# Editing a minibinder against a grass bHLH protein

The starting design is a 77-residue, three-helix minibinder, modelled against a plant bHLH transcription factor ACT-like domain-containing protein from the grass family, Poaceae.

Target sequence: TDKISILGSTIQYVKQLEEKVKTLEEQNARRTSSESSTGPSGSAESVGGDSNSSVEVTIHENTVLLKICCESRSGVLVMIISKLESLGLSIINTSVLPFTNTYFSISITAKIGEGFSTTVELVNNLNMALRDFS

Starting design: SNYLYRAIRKVARKIIRLLIRAVKLVKADTPEAKKEIKRIMKKLPFLFMRLYQLLGGEEGEKAMRTFQKLDRAFANN

The binder's first and third helices flank a long target helix, with nonpolar contacts from target Ile4 to Leu24 and salt bridges to target Glu18 and Glu25. Its second helix also reaches the target's strands around Cys69 and Phe99.

All structures and outcomes here are computed rather than measured, with each effect resting on a structure prediction model's assessment of the interface. Each round edits the binder and compares it with the current lead, the best design so far.

## Round 1: valine 23 to phenylalanine, tyrosine 52 to valine, phenylalanine 74 to tryptophan

What does resizing these side chains do?

Prediction: The modelled interface holds steady, and the start remains the lead. On helix 1, Phe23 trades target Leu7 for Ile4 and Ile11. Val52 loses target Leu97 and only grazes Phe99, while Trp74 keeps its predecessor's partners. Gains and losses may cancel.

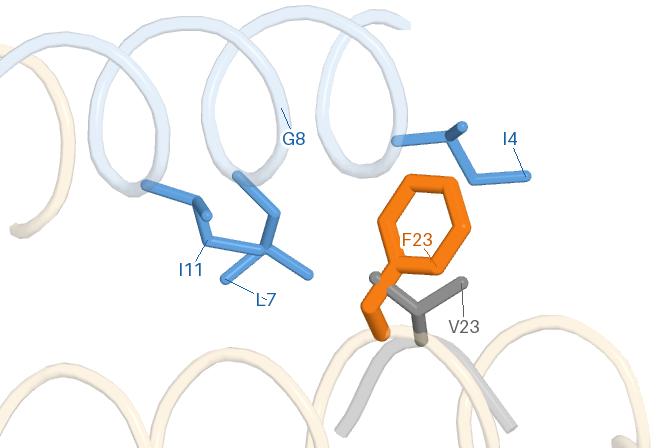
Valine 23 to phenylalanine near target Ile4, Leu7 and Ile11, with the old side chain gray, the new one orange and target residues blue. Here and below, any dashes link polar atoms that lie close in one sampled model; the description keeps to bonds found in a majority of the models.

## Round 2: arginine 9 to asparagine, alanine 12 to glutamate, leucine 19 to valine

How does helix 1 take these edits?

Prediction: The modelled interface deteriorates, so they are dropped. Asn9 lacks arginine's salt bridges to target Glu18 and Glu25, and Glu12 puts a negative charge beside target Glu18. Val19 still meets target Thr10 and Ile11, making the charge changes the likelier cause.

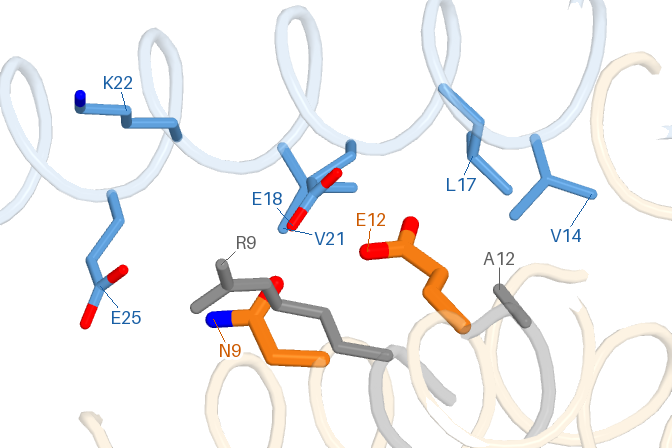
Arginine 9 to asparagine and alanine 12 to glutamate, with target Glu18, Val21 and Glu25.

## Round 3: proline 45 to isoleucine, phenylalanine 46 to serine, tyrosine 52 to methionine, glutamine 53 to tryptophan

What follows from reworking helix 2?

Prediction: The modelled interface improves, and all four edits enter the lead. Gln53 touched only target Lys67; Trp53 spreads across target Glu56, Lys67, Ile68 and Cys69 and hydrogen-bonds to Ser105. Ile45 retains target Tyr103, Met52 retains target Leu97 and Phe99, and Ser46 gives up phenylalanine's contacts. The broad tryptophan ring plausibly helps, though its share is not isolated.

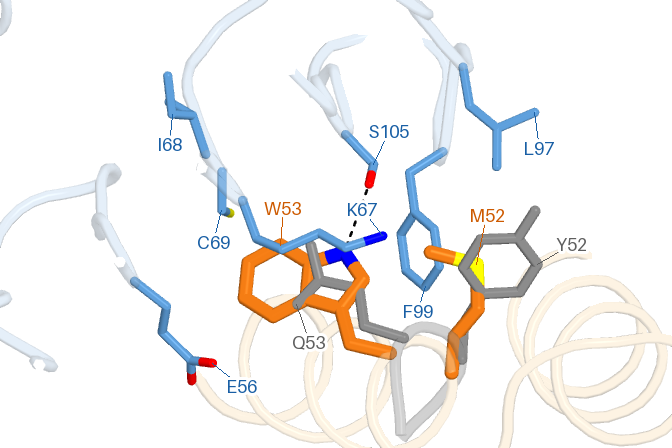
Glutamine 53 to tryptophan and tyrosine 52 to methionine, with target Lys67, Cys69, Phe99 and Ser105.

## Round 4: alanine 22 to methionine

Does a longer side chain suit this spot?

Prediction: This single edit makes the modelled interface deteriorate and is discarded. Both residues meet only target Leu7 from helix 1, so the contacts do not explain the decline.

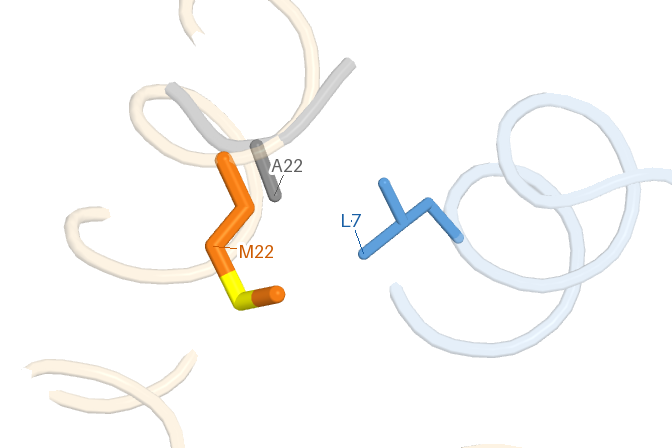
Alanine 22 to methionine beside target Leu7.

## Round 5: asparagine 2 to serine, leucine 19 to asparagine, isoleucine 45 to lysine

What happens with these polar replacements?

Prediction: The lead stays, because the modelled interface deteriorates. Ser2 loses a hydrogen bond to target Asn28, and Lys45 leaves target Tyr103. Asn19 places an amide against target Leu7, Thr10 and Ile11, a largely nonpolar patch that probably suits leucine better. The binder also shifts position, making the cause harder to assign.

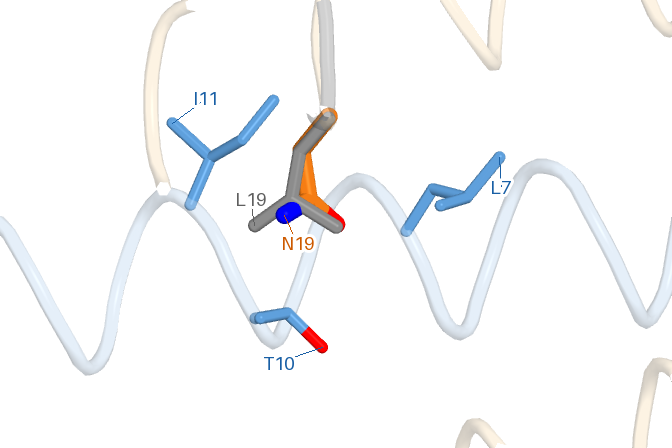
Leucine 19 to asparagine near target Leu7, Thr10 and Ile11, with the old binder laid onto the new pose.

## Round 6: alanine 22 to methionine, tryptophan 53 to phenylalanine, methionine 64 to lysine

How does one edit per helix play out?

Prediction: The modelled interface is essentially unchanged, and none is kept. Phe53 retains target Glu56 and Lys67 but loses Ile68, Cys69 and the Ser105 hydrogen bond. Lys64 keeps target Phe99 without Leu97, and Met22 again meets target Leu7. Why this set is tolerated when Met22 alone was not is unclear.

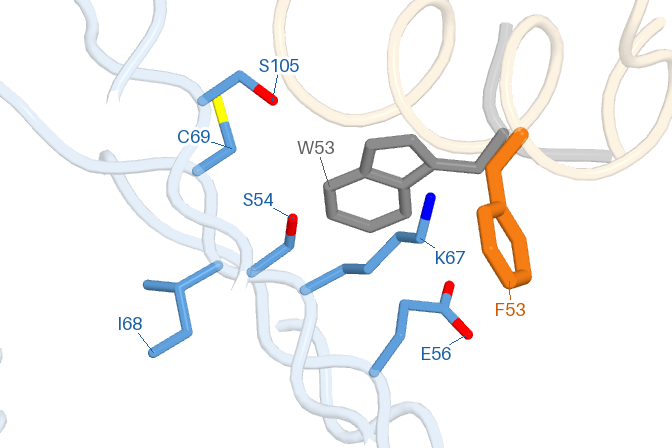
Tryptophan 53 to phenylalanine among target Glu56, Lys67, Cys69 and Ser105.

## Round 7: phenylalanine 67 to serine

Does this ring on helix 3 matter?

Prediction: Without it the modelled interface deteriorates, so phenylalanine stays. The ring lay against target Phe99 and Thr100, whereas serine reaches only Phe99. Other binder residues pick up target Thr100, but apparently cannot replace the large nonpolar surface.

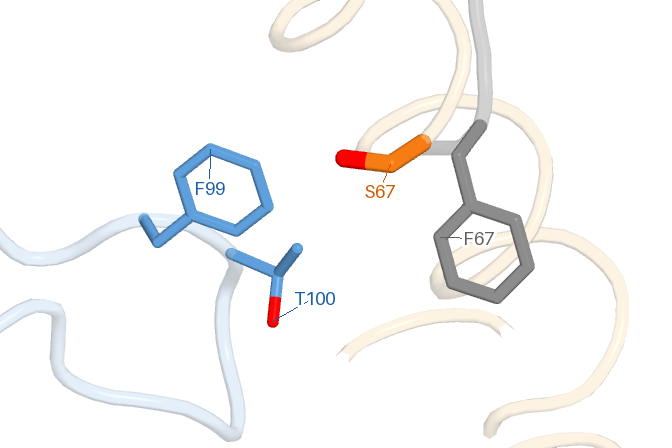
Phenylalanine 67 to serine beside target Phe99 and Thr100.

## Round 8: lysine 62 to arginine

What comes of exchanging one positive residue for another?

Prediction: The modelled interface stays level, and the edit is left behind. Either long side chain rests against target Tyr13 from helix 3.

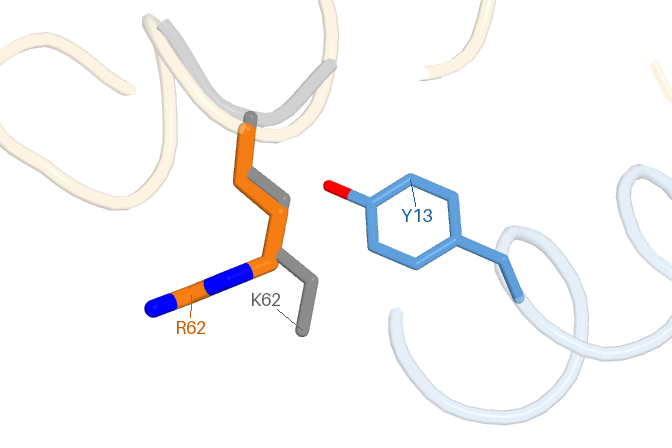
Lysine 62 to arginine beside target Tyr13.

## Round 9: aspartate 71 to serine

Does removing this charge register?

Prediction: No clear change appears in the modelled interface, so aspartate remains. Both residues merely brush target Thr100, suggesting that this helix 3 position contributes little.

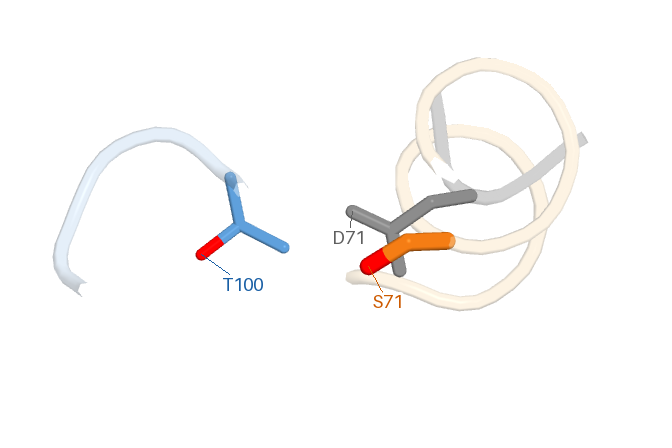
Aspartate 71 to serine near target Thr100.

## Round 10: tyrosine 5 to leucine, arginine 9 to glutamate, arginine 13 to glycine, leucine 51 to tryptophan

What do these four do together?

Prediction: The modelled interface deteriorates sharply, and the set is rejected. Glu9 faces target Glu18 and Glu25 with like charge, while Gly13 removes another salt bridge to target Glu18 and may loosen helix 1. Leu5 loses target Asn28; Trp51 adds target Tyr13 and Val14 to Leu17. As in round 2, lost charge pairing is a likely contributor.

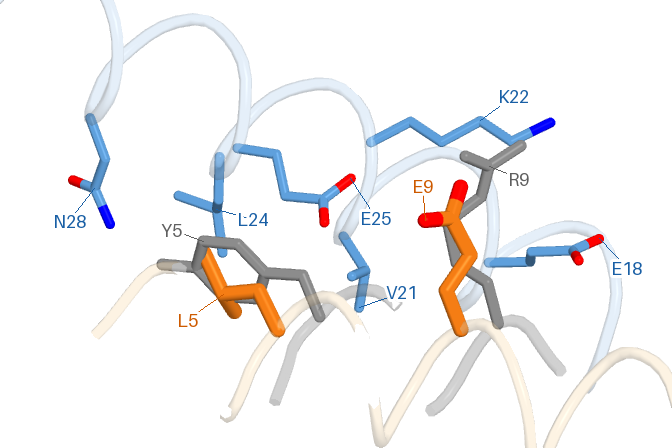
Arginine 9 to glutamate and tyrosine 5 to leucine, with target Glu18, Val21, Glu25 and Asn28.

## Round 11: tyrosine 3 to phenylalanine, leucine 51 to aspartate, leucine 70 to valine, phenylalanine 74 to tryptophan

How does this mixed set fare?

Prediction: A large deterioration of the modelled interface rules it out. Asp51 abandons target Leu17, Val70 trades target Leu7 for Thr10, and Phe3 loses tyrosine's contact with target Pro40. Trp74 keeps target Lys3 and Leu7 and was tolerated in round 1, so suspicion falls mainly on the two lost leucines.

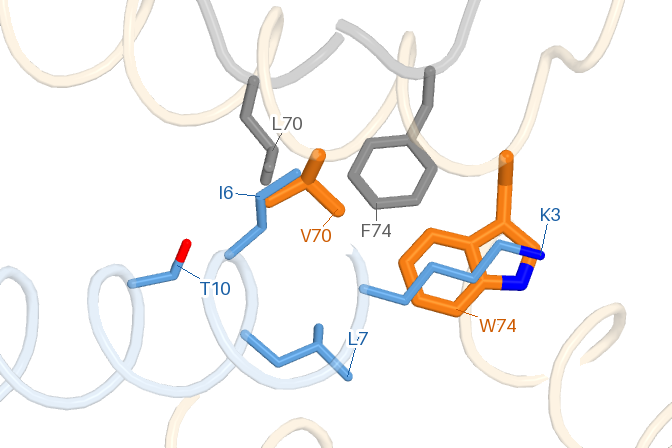
Leucine 70 to valine and phenylalanine 74 to tryptophan, with target Lys3, Ile6, Leu7 and Thr10.

## Round 12: methionine 52 to tyrosine, alanine 63 to valine, alanine 73 to glutamate

What do these larger side chains bring?

Prediction: Together they improve the modelled interface and are carried forward. The restored Tyr52 meets target Leu97 and Phe99, as methionine did. On helix 3, Val63 touches target Tyr13 without alanine's backbone hydrogen bond, and Glu73 settles against target Lys3 and Ile6, which alanine scarcely reached. Fuller packing may explain the gain, but no edit can be singled out.

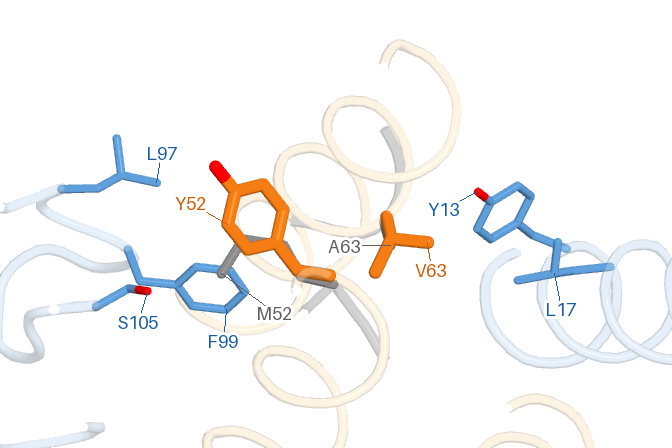
Methionine 52 to tyrosine and alanine 63 to valine, with target Tyr13, Leu97 and Phe99.

## Round 13: tyrosine 5 to phenylalanine, valine 26 to isoleucine, leucine 51 to isoleucine

Do conservative swaps make a difference?

Prediction: The modelled interface is much the same, leaving the lead in place. Phe5 keeps all of tyrosine's partners, so the hydroxyl seems dispensable. Ile26 adds target Lys3 to Ile4, while Ile51 only skims target Leu17.

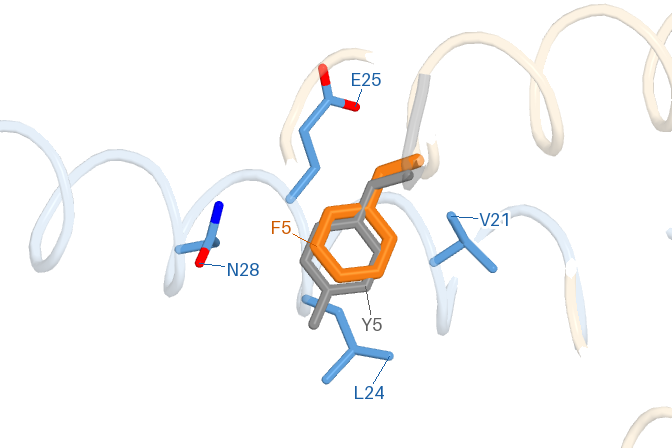
Tyrosine 5 to phenylalanine along target Val21, Leu24, Glu25 and Asn28.

## Round 14: valine 11 to threonine

What does adding a hydroxyl here do?

Prediction: The edit leaves the modelled interface about where it was and is not adopted. Neither residue makes lasting contact with the target from this helix 1 position.

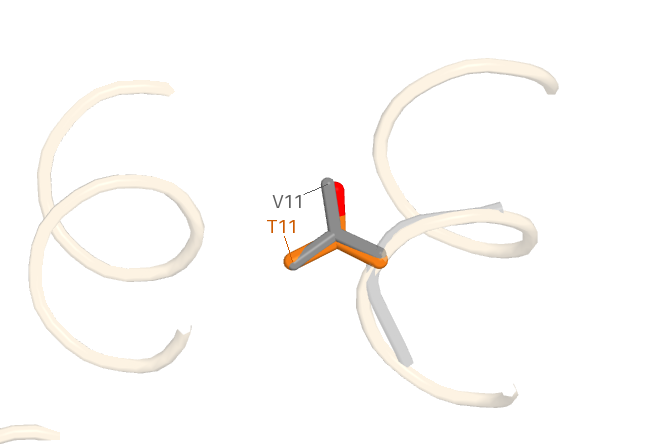
Valine 11 to threonine, with no target residue close enough to draw.

## Round 15: methionine 49 to tyrosine, glutamate 59 to leucine, methionine 64 to glutamate, lysine 69 to serine

How do helices 2 and 3 respond?

Prediction: The modelled interface deteriorates greatly, and the lead is retained. Tyr49 gains hydrogen bonds to target Ser105 and the Ile68 backbone, and Glu64 gains one to the target's Thr100 backbone. However, Leu59 loses the hydrogen bond to target Tyr13, binder positions 52 and 64 lose target Leu97, and Trp53 loses target Ile68. Ser69 stays peripheral. The new bonds apparently cannot offset the disturbed contacts.

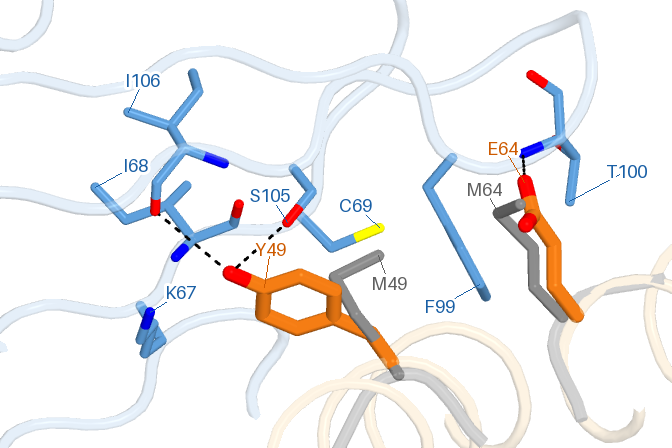
Methionine 49 to tyrosine and methionine 64 to glutamate, with target Ile68, Phe99, Thr100 and Ser105.

## Round 16: serine 46 to methionine

What does extra length do at this helix 2 position?

Prediction: With this edit alone the modelled interface improves, giving a new lead. Serine hardly reached target Ser54 and Cys69, whereas methionine lies against the target's loop at Asn52 and Ser53. Its flexible chain probably recovers some of the packing that the original phenylalanine supplied.

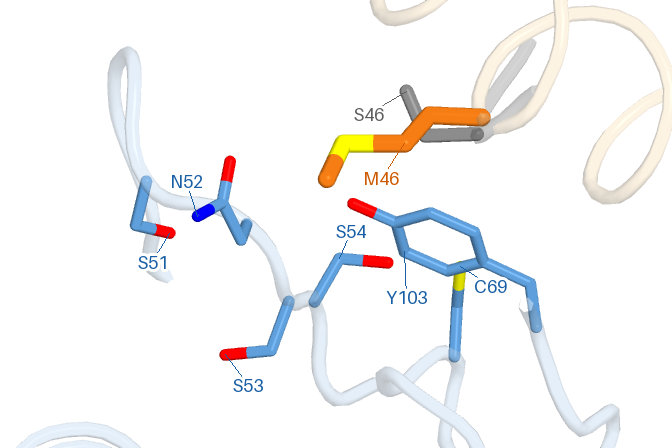
Serine 46 to methionine near target Asn52, Ser53 and Cys69.

## The resulting design

The round 16 design is the overall best, with a confidently modelled interface that is far better than the start's. It differs from the start at Ile45, Met46, Trp53, Val63 and Glu73.

Final sequence: SNYLYRAIRKVARKIIRLLIRAVKLVKADTPEAKKEIKRIMKKLIMLFMRLYWLLGGEEGEKVMRTFQKLDREFANN

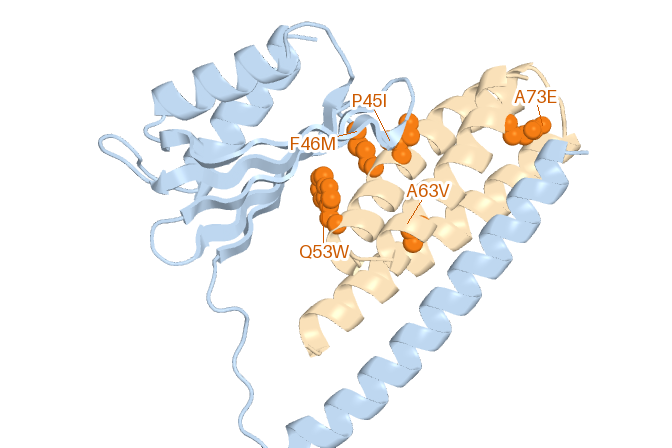
The final complex, with the target pale blue, the binder pale orange and side chains that differ from the start as orange spheres.

## What this target wants from a binder

Along the target's long helix, the predictions favor nonpolar binder residues such as Leu19, Leu51 and Leu70, with an aromatic ring at position 5. Binder Arg9 and Arg13 complement the acidic patch at target Glu18 and Glu25, and binder Glu59 hydrogen-bonds to target Tyr13. Most of this evidence comes from combined edits.

On the target's strands and adjoining loop, the predictions favor substantial side chains: Met49, Tyr52 and an aromatic residue at binder position 53. Single edits give the clearest support to binder Met46 and Phe67, each preferred over serine.

The predictions disfavor negative charge facing target Glu18, polar replacements for binder leucines 19 and 51, and methionine at position 22 on its own. Extra contacts or hydrogen bonds are no guarantee of a better modelled interface, especially when existing packing is lost.